# Nanobody side chains at a flavin reductase-like surface

A binder at this site has to match mixed chemistry: arginines and lysines lie alongside polar amides and aromatic rings, and each polar group it covers gives up water and needs a new partner. The target is a flavin reductase-like domain-containing protein from Candidatus Nucleicultrix amoebiphila, and the binder is a 119-residue nanobody. Structures and binding outcomes here all come from computation, with nothing measured.

Target sequence: MQRSFSSSDFRATMSKFTTGILIVATANRQGHPIGVTINAFTSVSLDPPLVLFCLKTSSSSFKAFKENSVYSFNLLSSDQAVIAQSFSKYETKDWKNIDYDMESHGPPILKGCLANLICERDNLYHGGDHGIFLCKVVSLKKNDQLEPLIFFDRQYKSF

Starting nanobody: QVQLQESGGGLVQAGGSLRLSCAASGSEFSPDEMGWYRQAPGKLRELVAAININGSTIYADSVKGRFTISRDNAKNTVYLQMNSLKAEDTAVYYCNAMLGDGSELDYYWGQGTQVTVSS

The predicted pose of the binder on its target:
Amino acid sequence: MQRSFSSSDFRATMSKFTTGILIVATANRQGHPIGVTINAFTSVSLDPPLVLFCLKTSSSSFKAFKENSVYSFNLLSSDQAVIAQSFSKYETKDWKNIDYDMESHGPPILKGCLANLICERDNLYHGGDHGIFLCKVVSLKKNDQLEPLIFFDRQYKSF
Amino acid sequence: QVQLQESGGGLVQAGGSLRLSCAASGSEFSPDEMGWYRQAPGKLRELVAAININGSTIYADSVKGRFTISRDNAKNTVYLQMNSLKAEDTAVYYCNAMLGDGSELDYYWGQGTQVTVSS
């Protein structure tokens, strides 16, 4: 039982674990793009190729990710900090100045990224106040000429 | 629900100074990072300066040495001291706050305040 720390202490401590930053995206029932800026992402398995991400169950986007099972993971480059900040809690307004490709009812695929993955949800687990989305990777690409957008110590960084 | 309110914008002659402030209202809001972005007509919004809850700062190269960001965590208020203003600094300045909640990086924006630098 851990009663000696707050949620703020937890977030501060976890911010020492350096991460990339990505946009996880899908389409809603109307075919509109839905995206969220996250850093709770990791590889899980090579065979089958699995990744996971976590999303707060109270997030306004949670319903879209639960209803649609096809996602893109758009790992951001150091040049895309402004794009990371474009994904507020206000849905479709954030997409008008974002360069992406999207097939009908497919997930949007952002341009200029360090990497893109397209995935199908394999399973959804409970993780306290979050859902854990286990996903099978069906396609991927990377750009070796770009540098990553980094999150460390509660702040965006670049190298 | 968090709301950000900018103040301190206006018209100033080149070489002059302005001080922007932005207060976050709402219960128990403790953003990891607060900052200032600006957008000139026909241009994309760009970072000006940011400061995290521990006081670490980042500045755009175009404002280094002229602008100073500071933060009062008790008031959830961020300030931008803008000295040696140039015509190129003319833009709408937006306050921003970022809160990481364990998985998402949530962004909050103010409505903006106009800064106009005349020659």
């Amino acid at each position: 039982m851990q009663r000696s720390f707050s949620s703020s202490d937890f977030r501060a401590t976890m911010s020492k674990f350096t991460t990339g930053i990505l946009i996880v995206a899908t389409a809603n029932r109307q075919g509109h793009p839905i995206g969220v800026t996250i850093n709770a992402f990791t590889s899980v398995s090579l065979d089958p190729p699995l990744v996971l991400f976590c999303l707060k169950t109270s997030s306004s986007s949670f319903k879209a990710f639960k209803e649609n099972s096809v996602y893109s993971f758009n790992l951001l480059s150091s040049d895309q900090a402004v794009i990371a900040q474009s994904f507020s809690k206000y849905e479709t307004k954030d997409w008008k100045n974002i360069d992406y490709d999207m097939e009908s009812h497919g997930p949007p695929i952002l341009k200029g990224c360090l990497a893109n993955l397209i995935c199908e949800r394999d399973n959804l687990y409970h993780g306290g106040d979050h859902g854990i989305f286990l996903c099978k990777v069906v396609s991927l690409k990377k750009n070796d000429q770009l540098e990553p957008l980094i999150f460390f110590d509660r702040q965006y960084k670049s190298f | 629900q968090v709301q950000l309110q900018e103040s301190g914008g206006g018209l100033v002659q080149a070489g002059g100074s302005l001080r922007l402030s932005c207060a976050a209202s709402g219960s128990e809001f403790s953003p990891d990072e607060m900052g200032w972005y600006r957008q000139a007509p026909g241009k994309l919004r760009e970072l000006v300066a940011a400061i995290n809850i521990n006081g670490s700062t980042i500045y755009a190269d175009s404002v280094k040495g002229r602008f100073t960001i500071s933060r009062d965590n008790a008031k959830n208020t961020v300030y931008l001291q803008m000295n040696s203003l140039k015509a190129e600094d003319t833009a709408v300045y937006y306050c921003n706050a970022m809160l990481g909640d364990g998985s998402e990086l949530d962004y909050y924006w103010g409505q903006g305040t106009q800064v106009t630098v005349s020659s």

Numbering runs sequentially along each chain rather than by an antibody scheme. Every swap is in the nanobody, and each mutant is built from and compared with the working design, the best one so far.

## Ser103 to Phe

Ser103 in CDR3 pairs its backbone with target Asn39, rests on Cys54 and hydrogen-bonds to His130. With Phe here, predicted affinity is essentially unchanged, and Ser stays. The backbone pairing survives, and the ring lies against target Ala40, Cys54 and His130. Added packing may offset the lost side-chain hydrogen bond.

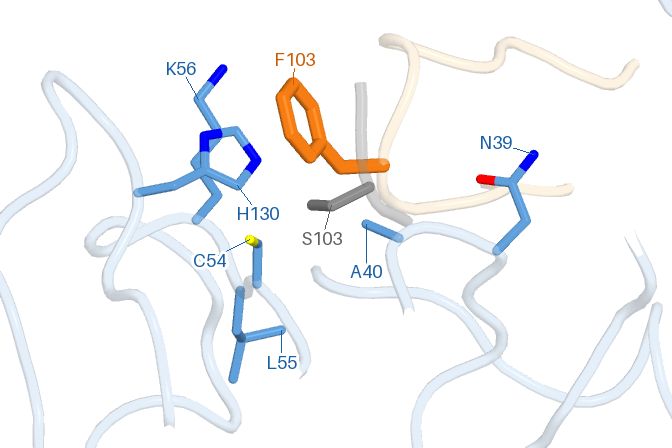
Ser103 to Phe, with the old side chain gray, the new one orange, and target residues including Asn39, Cys54 and His130 blue. Only one of the repeated predictions is pictured each time, with dashes for its possible hydrogen bonds; the text counts only contacts that most of the models share.

## Ile53 to Trp and Leu105 to Ser

Ile53 in CDR2 leans on target Arg154. Leu105 in CDR3 nestles among target Ile21, Thr37, Phe151 and Tyr156, pairing backbones with Thr37. The mutant is expected to be a weaker binder and is dropped. It has no reliable pose. Ser probably underfills a largely hydrophobic pocket, though Trp may share the blame.

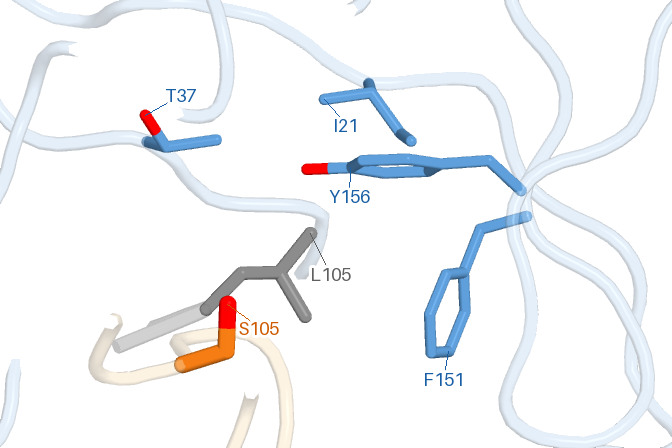
Leu105 to Ser, overlaid on the earlier pose, with target Ile21, Thr37, Phe151 and Tyr156.

## Tyr107 to Glu

Tyr107 in CDR3 lies against target Thr37, Ala84, Gln85 and Tyr156, and hydrogen-bonds to Tyr156. Glu is predicted to destabilize the complex, so Tyr stays. No dependable pose emerges, but a carboxylate is a plausible misfit among these uncharged neighbors.

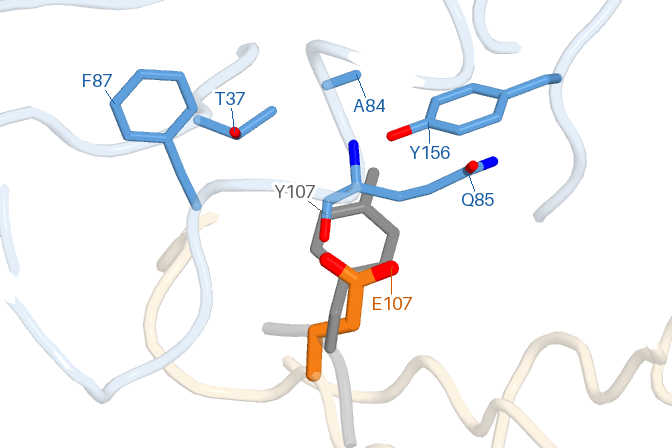
Tyr107 to Glu, overlaid on the earlier pose, with target Thr37, Ala84, Gln85 and Tyr156.

## Leu105 to Tyr

This swap puts a ring where Leu meets target Ile21, Thr37, Phe151 and Tyr156. The modelled interaction holds about level, and Leu remains. Tyr keeps the backbone pairing, reaches target Ile38 and hydrogen-bonds to Asn39. The pocket appears to have room, but losses elsewhere, including the salt bridge from binder Asp101 to target Lys56, may cancel the gains.

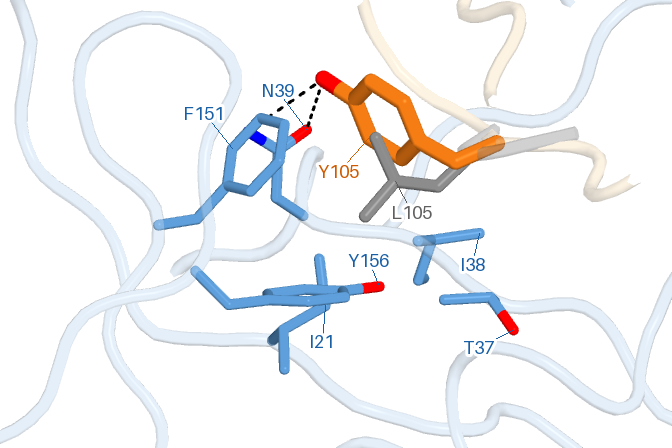
Leu105 to Tyr, with target Ile21, Thr37, Ile38, Asn39 and Phe151.

## Leu105 to Asn and Tyr107 to Val

Both original residues touch target Thr37 and Tyr156, with Leu105 also reaching Phe151 and Tyr107 reaching Gln85. Predicted affinity decreases, and neither swap is kept. The mutant cannot be placed with confidence. Both replacements offer less nonpolar surface, a likely cost that cannot be divided between them.

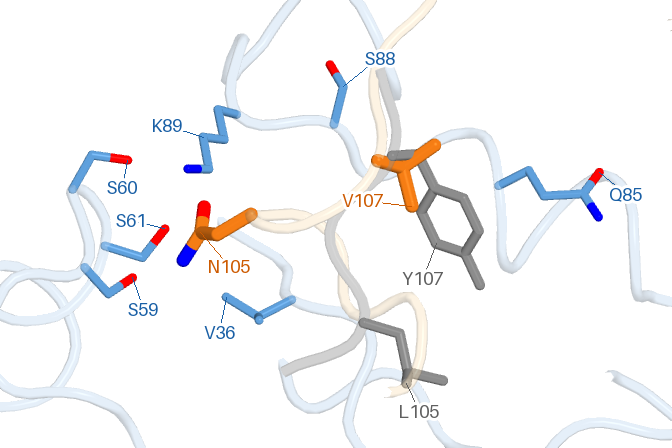
Leu105 to Asn and Tyr107 to Val, overlaid on the earlier pose, with target Val36, Ser59, Gln85 and Lys89.

## Gly102 to Leu

Gly102 in CDR3 only grazes target Ala40. With Leu, predicted affinity increases, and this mutant becomes the working design. The new side chain meets target Phe10 and His130, while binder Asp101 gains a salt bridge to target Lys89. Leu probably covers ring surfaces that Gly leaves unused.

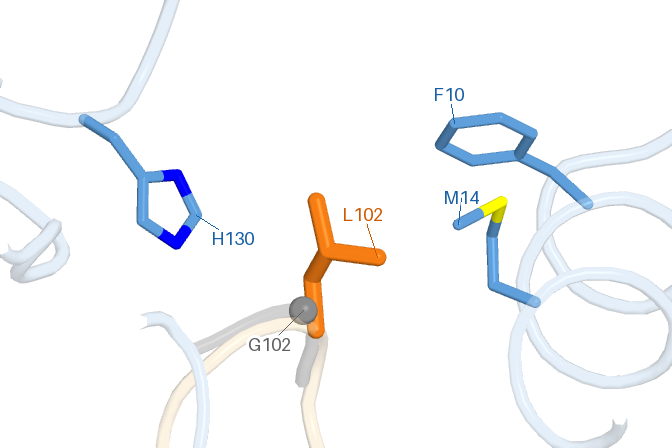
Gly102 to Leu, with target Phe10, Met14 and His130.

## Ile53 to Ser and Leu102 to Ile

Ile53 contacts target Arg154, and Leu102 contacts target Phe10 and His130. The modelled interaction gets weaker, so both swaps are discarded. Without a trustworthy pose the cause is open: Ser may lose packing on the arginine, or Ile, which branches closer to the backbone, may fit less well than Leu.

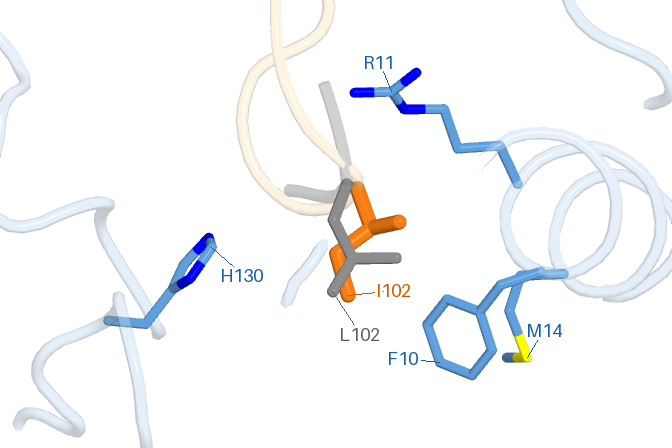
Leu102 to Ile, with target Phe10, Arg11, Met14 and His130.

## Tyr107 to Phe

In the working design, Tyr107 sits against target Ala84, Gln85 and Tyr156, hydrogen-bonding to the last. Phe leaves predicted affinity about the same and is not adopted. It retains that packing and touches target Thr37, without the hydrogen bond. The ring therefore seems to matter more than the hydroxyl.

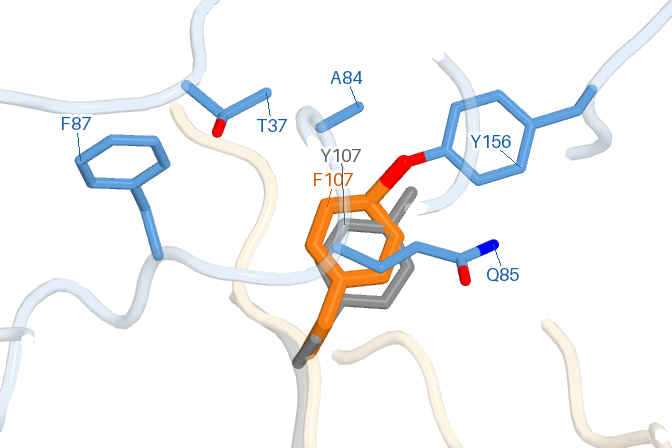
Tyr107 to Phe, with target Thr37, Ala84, Gln85 and Tyr156.

## Ile58 to Lys and Tyr107 to Arg

Ile58 in CDR2 rests on target Gln155, and Tyr107 on target Ala84, Gln85 and Tyr156. This mutant is expected to be a much weaker binder and is set aside. Its pose is uncertain. Two positive charges may be unwelcome on a site already rich in Arg and Lys, and the ring at 107 is also gone.

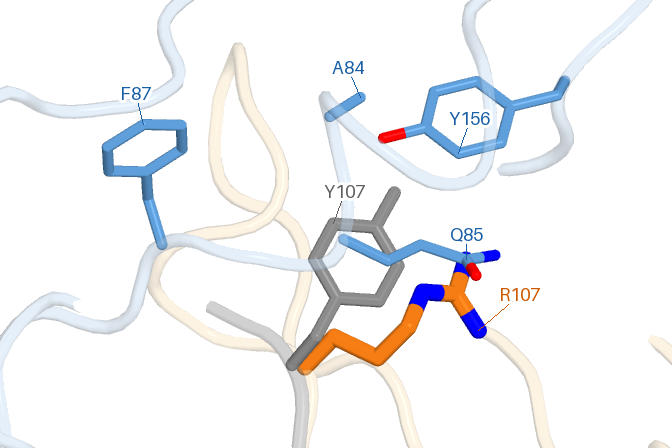
Tyr107 to Arg, overlaid on the earlier pose, with target Ala84, Gln85 and Tyr156.

## Glu33 to Leu and Ser103 to Pro

Glu33 in CDR1 hydrogen-bonds to target Gln155, while Ser103 bonds to target Asn39, Cys54 and His130. Together the swaps are predicted to destabilize the complex and are rejected. No convincing pose is found. Either could be responsible, since Leu has no polar side chain and Pro lacks a backbone NH.

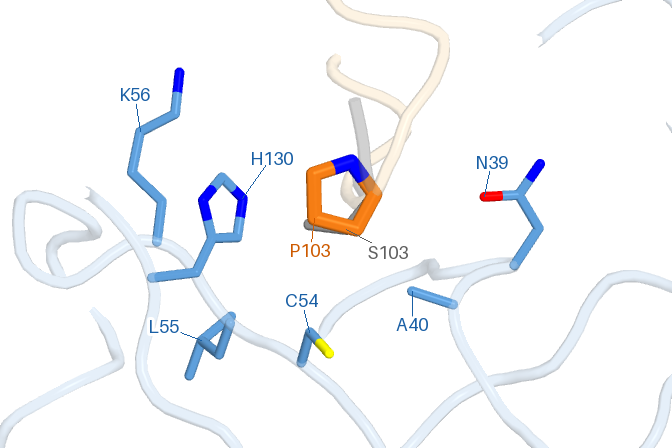
Ser103 to Pro, with target Asn39, Cys54 and His130.

## Gly100 to Asn and Leu102 to Gly

Gly100 in CDR3 makes a backbone hydrogen bond to target Arg11, and Leu102 covers target Phe10 and His130. Predicted affinity barely moves, and the working design stands. Asn100 hydrogen-bonds to target Asn39 and touches Phe151, while Gly102 makes little contact. Because this undoes the earlier gain from Leu102 without a net loss, Asn100 probably compensates.

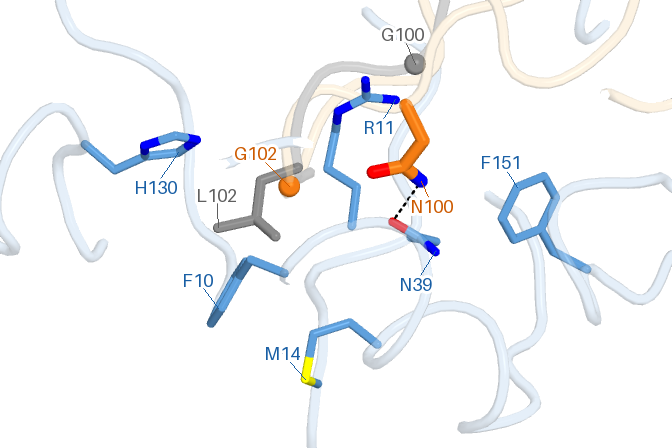
Gly100 to Asn and Leu102 to Gly, with target Phe10, Asn39, His130 and Phe151.

## Ser56 to Pro and Ile58 to Thr

In CDR2, Ser56 hydrogen-bonds to target Gln155 through both backbone and side chain, and Ile58 leans on the same residue. The modelled interaction gets weaker, and the pair is dropped. Pro56 only brushes Gln155, and Thr58 has no lasting contact. Binder Glu33 also loses Gln155, and binder Asn52 loses its bond to target Asp153, suggesting that this whole polar network loosens.

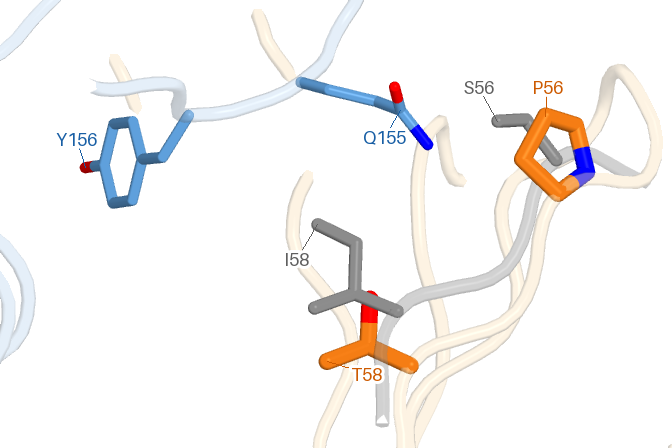
Ser56 to Pro and Ile58 to Thr, with target Gln155 and Tyr156.

## Ile51 to Phe

Ile51 in CDR2 has only marginal contact with target Gln155. Predicted affinity decreases sharply with Phe, so Ile stays. There is no reliable pose, and the original contact does not explain the loss. This position usually faces into the nanobody, where a ring might distort the loop.

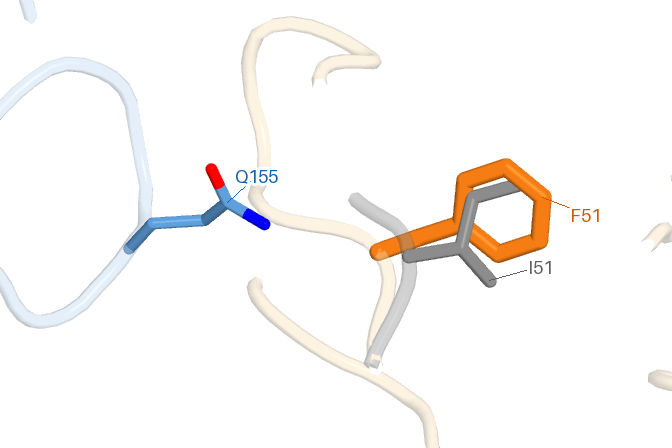
Ile51 to Phe, overlaid on the earlier pose, with target Gln155.

## Ile53 to Pro and Gly100 to Asn

Ile53 lies against target Arg154, and the Gly100 backbone bonds to target Arg11. The mutant is expected to be a much stronger binder and becomes the working design. Pro53 keeps the Arg154 contact, and Asn100 again engages target Asn39 and Phe151. Binder Ser30 and Leu102 now reach target Arg11, and binder Glu33 pairs backbones with Arg154, although two links to target Lys89 disappear.

Pro may stiffen CDR2 while Asn adds a polar anchor. The earlier Asn100 mutant supports a role for Asn, but Pro53 is never tested alone, so the credit goes to the pair.

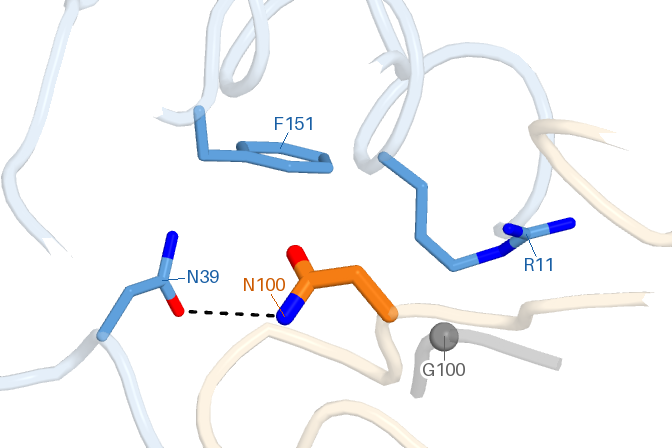
Gly100 to Asn, with target Arg11, Asn39 and Phe151.

## Asp32 to Ser and Ser56 to Ala

Asp32 in CDR1 forms salt bridges with target Arg11 and Arg154, and Ser56 hydrogen-bonds to target Gln155. These swaps are predicted to destabilize the complex and are not kept. Ser32 still touches Arg154 but bridges neither arginine, and Ala56 hardly reaches Gln155. Both losses plausibly contribute.

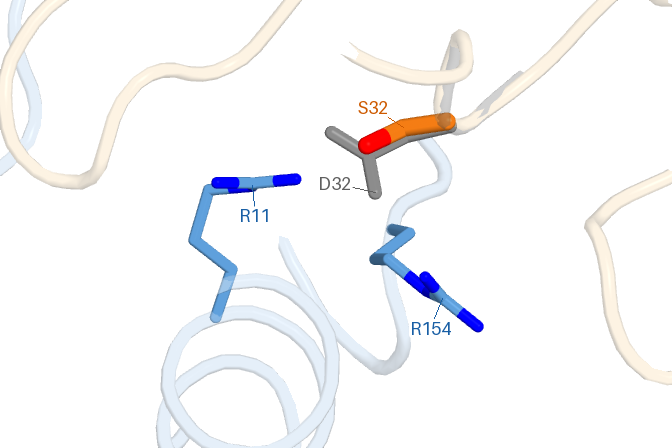
Asp32 to Ser, with target Arg11 and Arg154.

## Asp101 to Gln

Asp101 in CDR3 makes a salt bridge with target Lys56. With Gln, predicted affinity decreases, so Asp remains. The neutral amide only skims Lys56 and nearby target residues, and binder Asn100 loses its bond to target Asn39. The charge pair probably helps hold this stretch of loop in place.

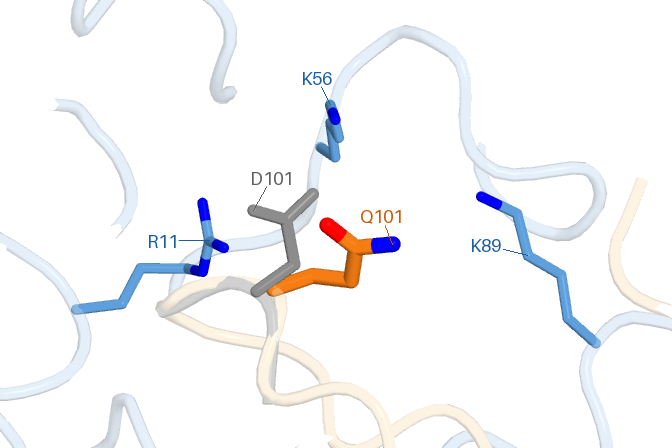
Asp101 to Gln, with target Arg11, Lys56 and Lys89.

## Asp32 to Gln and Tyr107 to Leu

Asp32 bridges target Arg11 and Arg154, while Tyr107 now contacts target Thr37, Ala84, Gln85, Ser88 and Tyr156. The modelled interaction gets far weaker, and the mutant is discarded. It finds no dependable pose. Losing both the charge and the ring is a likely cause, with their shares unknown.

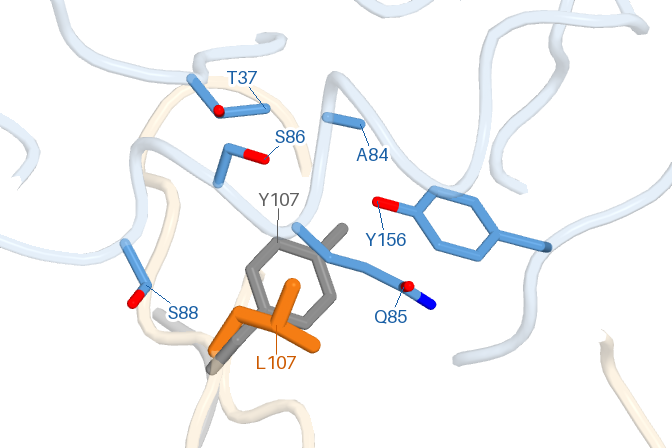
Tyr107 to Leu, overlaid on the earlier pose, with target Thr37, Ala84, Gln85, Ser88 and Tyr156.

## Leu105 to Lys

Leu105 now sits among target Ile21, Ile38, Asn39, Phe151 and Tyr156, pairing backbones with Thr37. The Lys mutant is expected to be a far weaker binder, and Leu stays. Lys keeps the backbone pairing and hydrogen-bonds to target Asn39, but binder Asn100 loses its bond there and binder Asp32 loses target Arg11. Since the pocket accepts Tyr, burying a charge is a likelier problem than size.

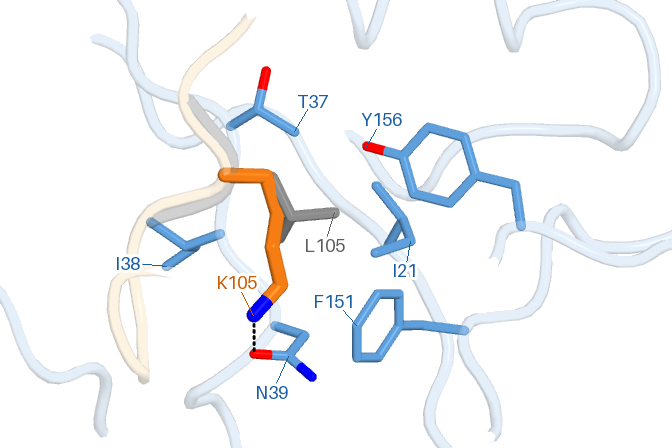
Leu105 to Lys, with target Ile21, Thr37, Asn39 and Phe151.

## The resulting design

The best design overall carries Ile53 to Pro, Gly100 to Asn and Gly102 to Leu. Its predicted affinity is far higher than that of the starting nanobody, and its modelled interface is moderately confident.

Final nanobody: QVQLQESGGGLVQAGGSLRLSCAASGSEFSPDEMGWYRQAPGKLRELVAAINPNGSTIYADSVKGRFTISRDNAKNTVYLQMNSLKAEDTAVYYCNAMLNDLSELDYYWGQGTQVTVSS

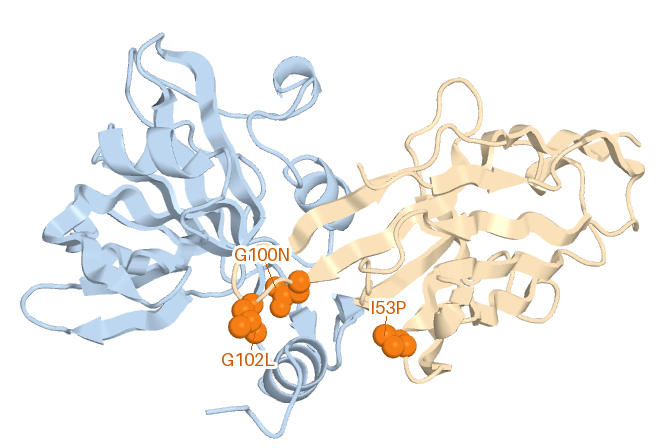
The final complex, with the target pale blue, the nanobody pale orange and the changed side chains as orange spheres.

## What this target wants

The predictions favor a CDR3 that pairs its backbone with target Thr37 and Asn39 and fills the surfaces alongside. On the binder, that means a large uncharged residue at 105 (Leu or Tyr), an aromatic ring at 107 (Tyr or Phe), and Leu at 102 against target Phe10, Arg11 and Met14. Position 103 accepts Ser or Phe.

Around that core, they favor binder Asp101 opposite target Lys56 and, on evidence from paired swaps, Asp32 between target Arg11 and Arg154. Binder Glu33, Asn52, Ser56 and Ile58 appear worth keeping around target Gln155. Pro53 and Asn100 together give the largest predicted gain.

The predictions argue against Lys at 105, Glu at 107, Phe at 51 and neutralizing Asp101. Small polar residues at 105, other nonaromatic residues at 107 and Pro at 56 or 103 also look risky, although each appears only alongside a second swap.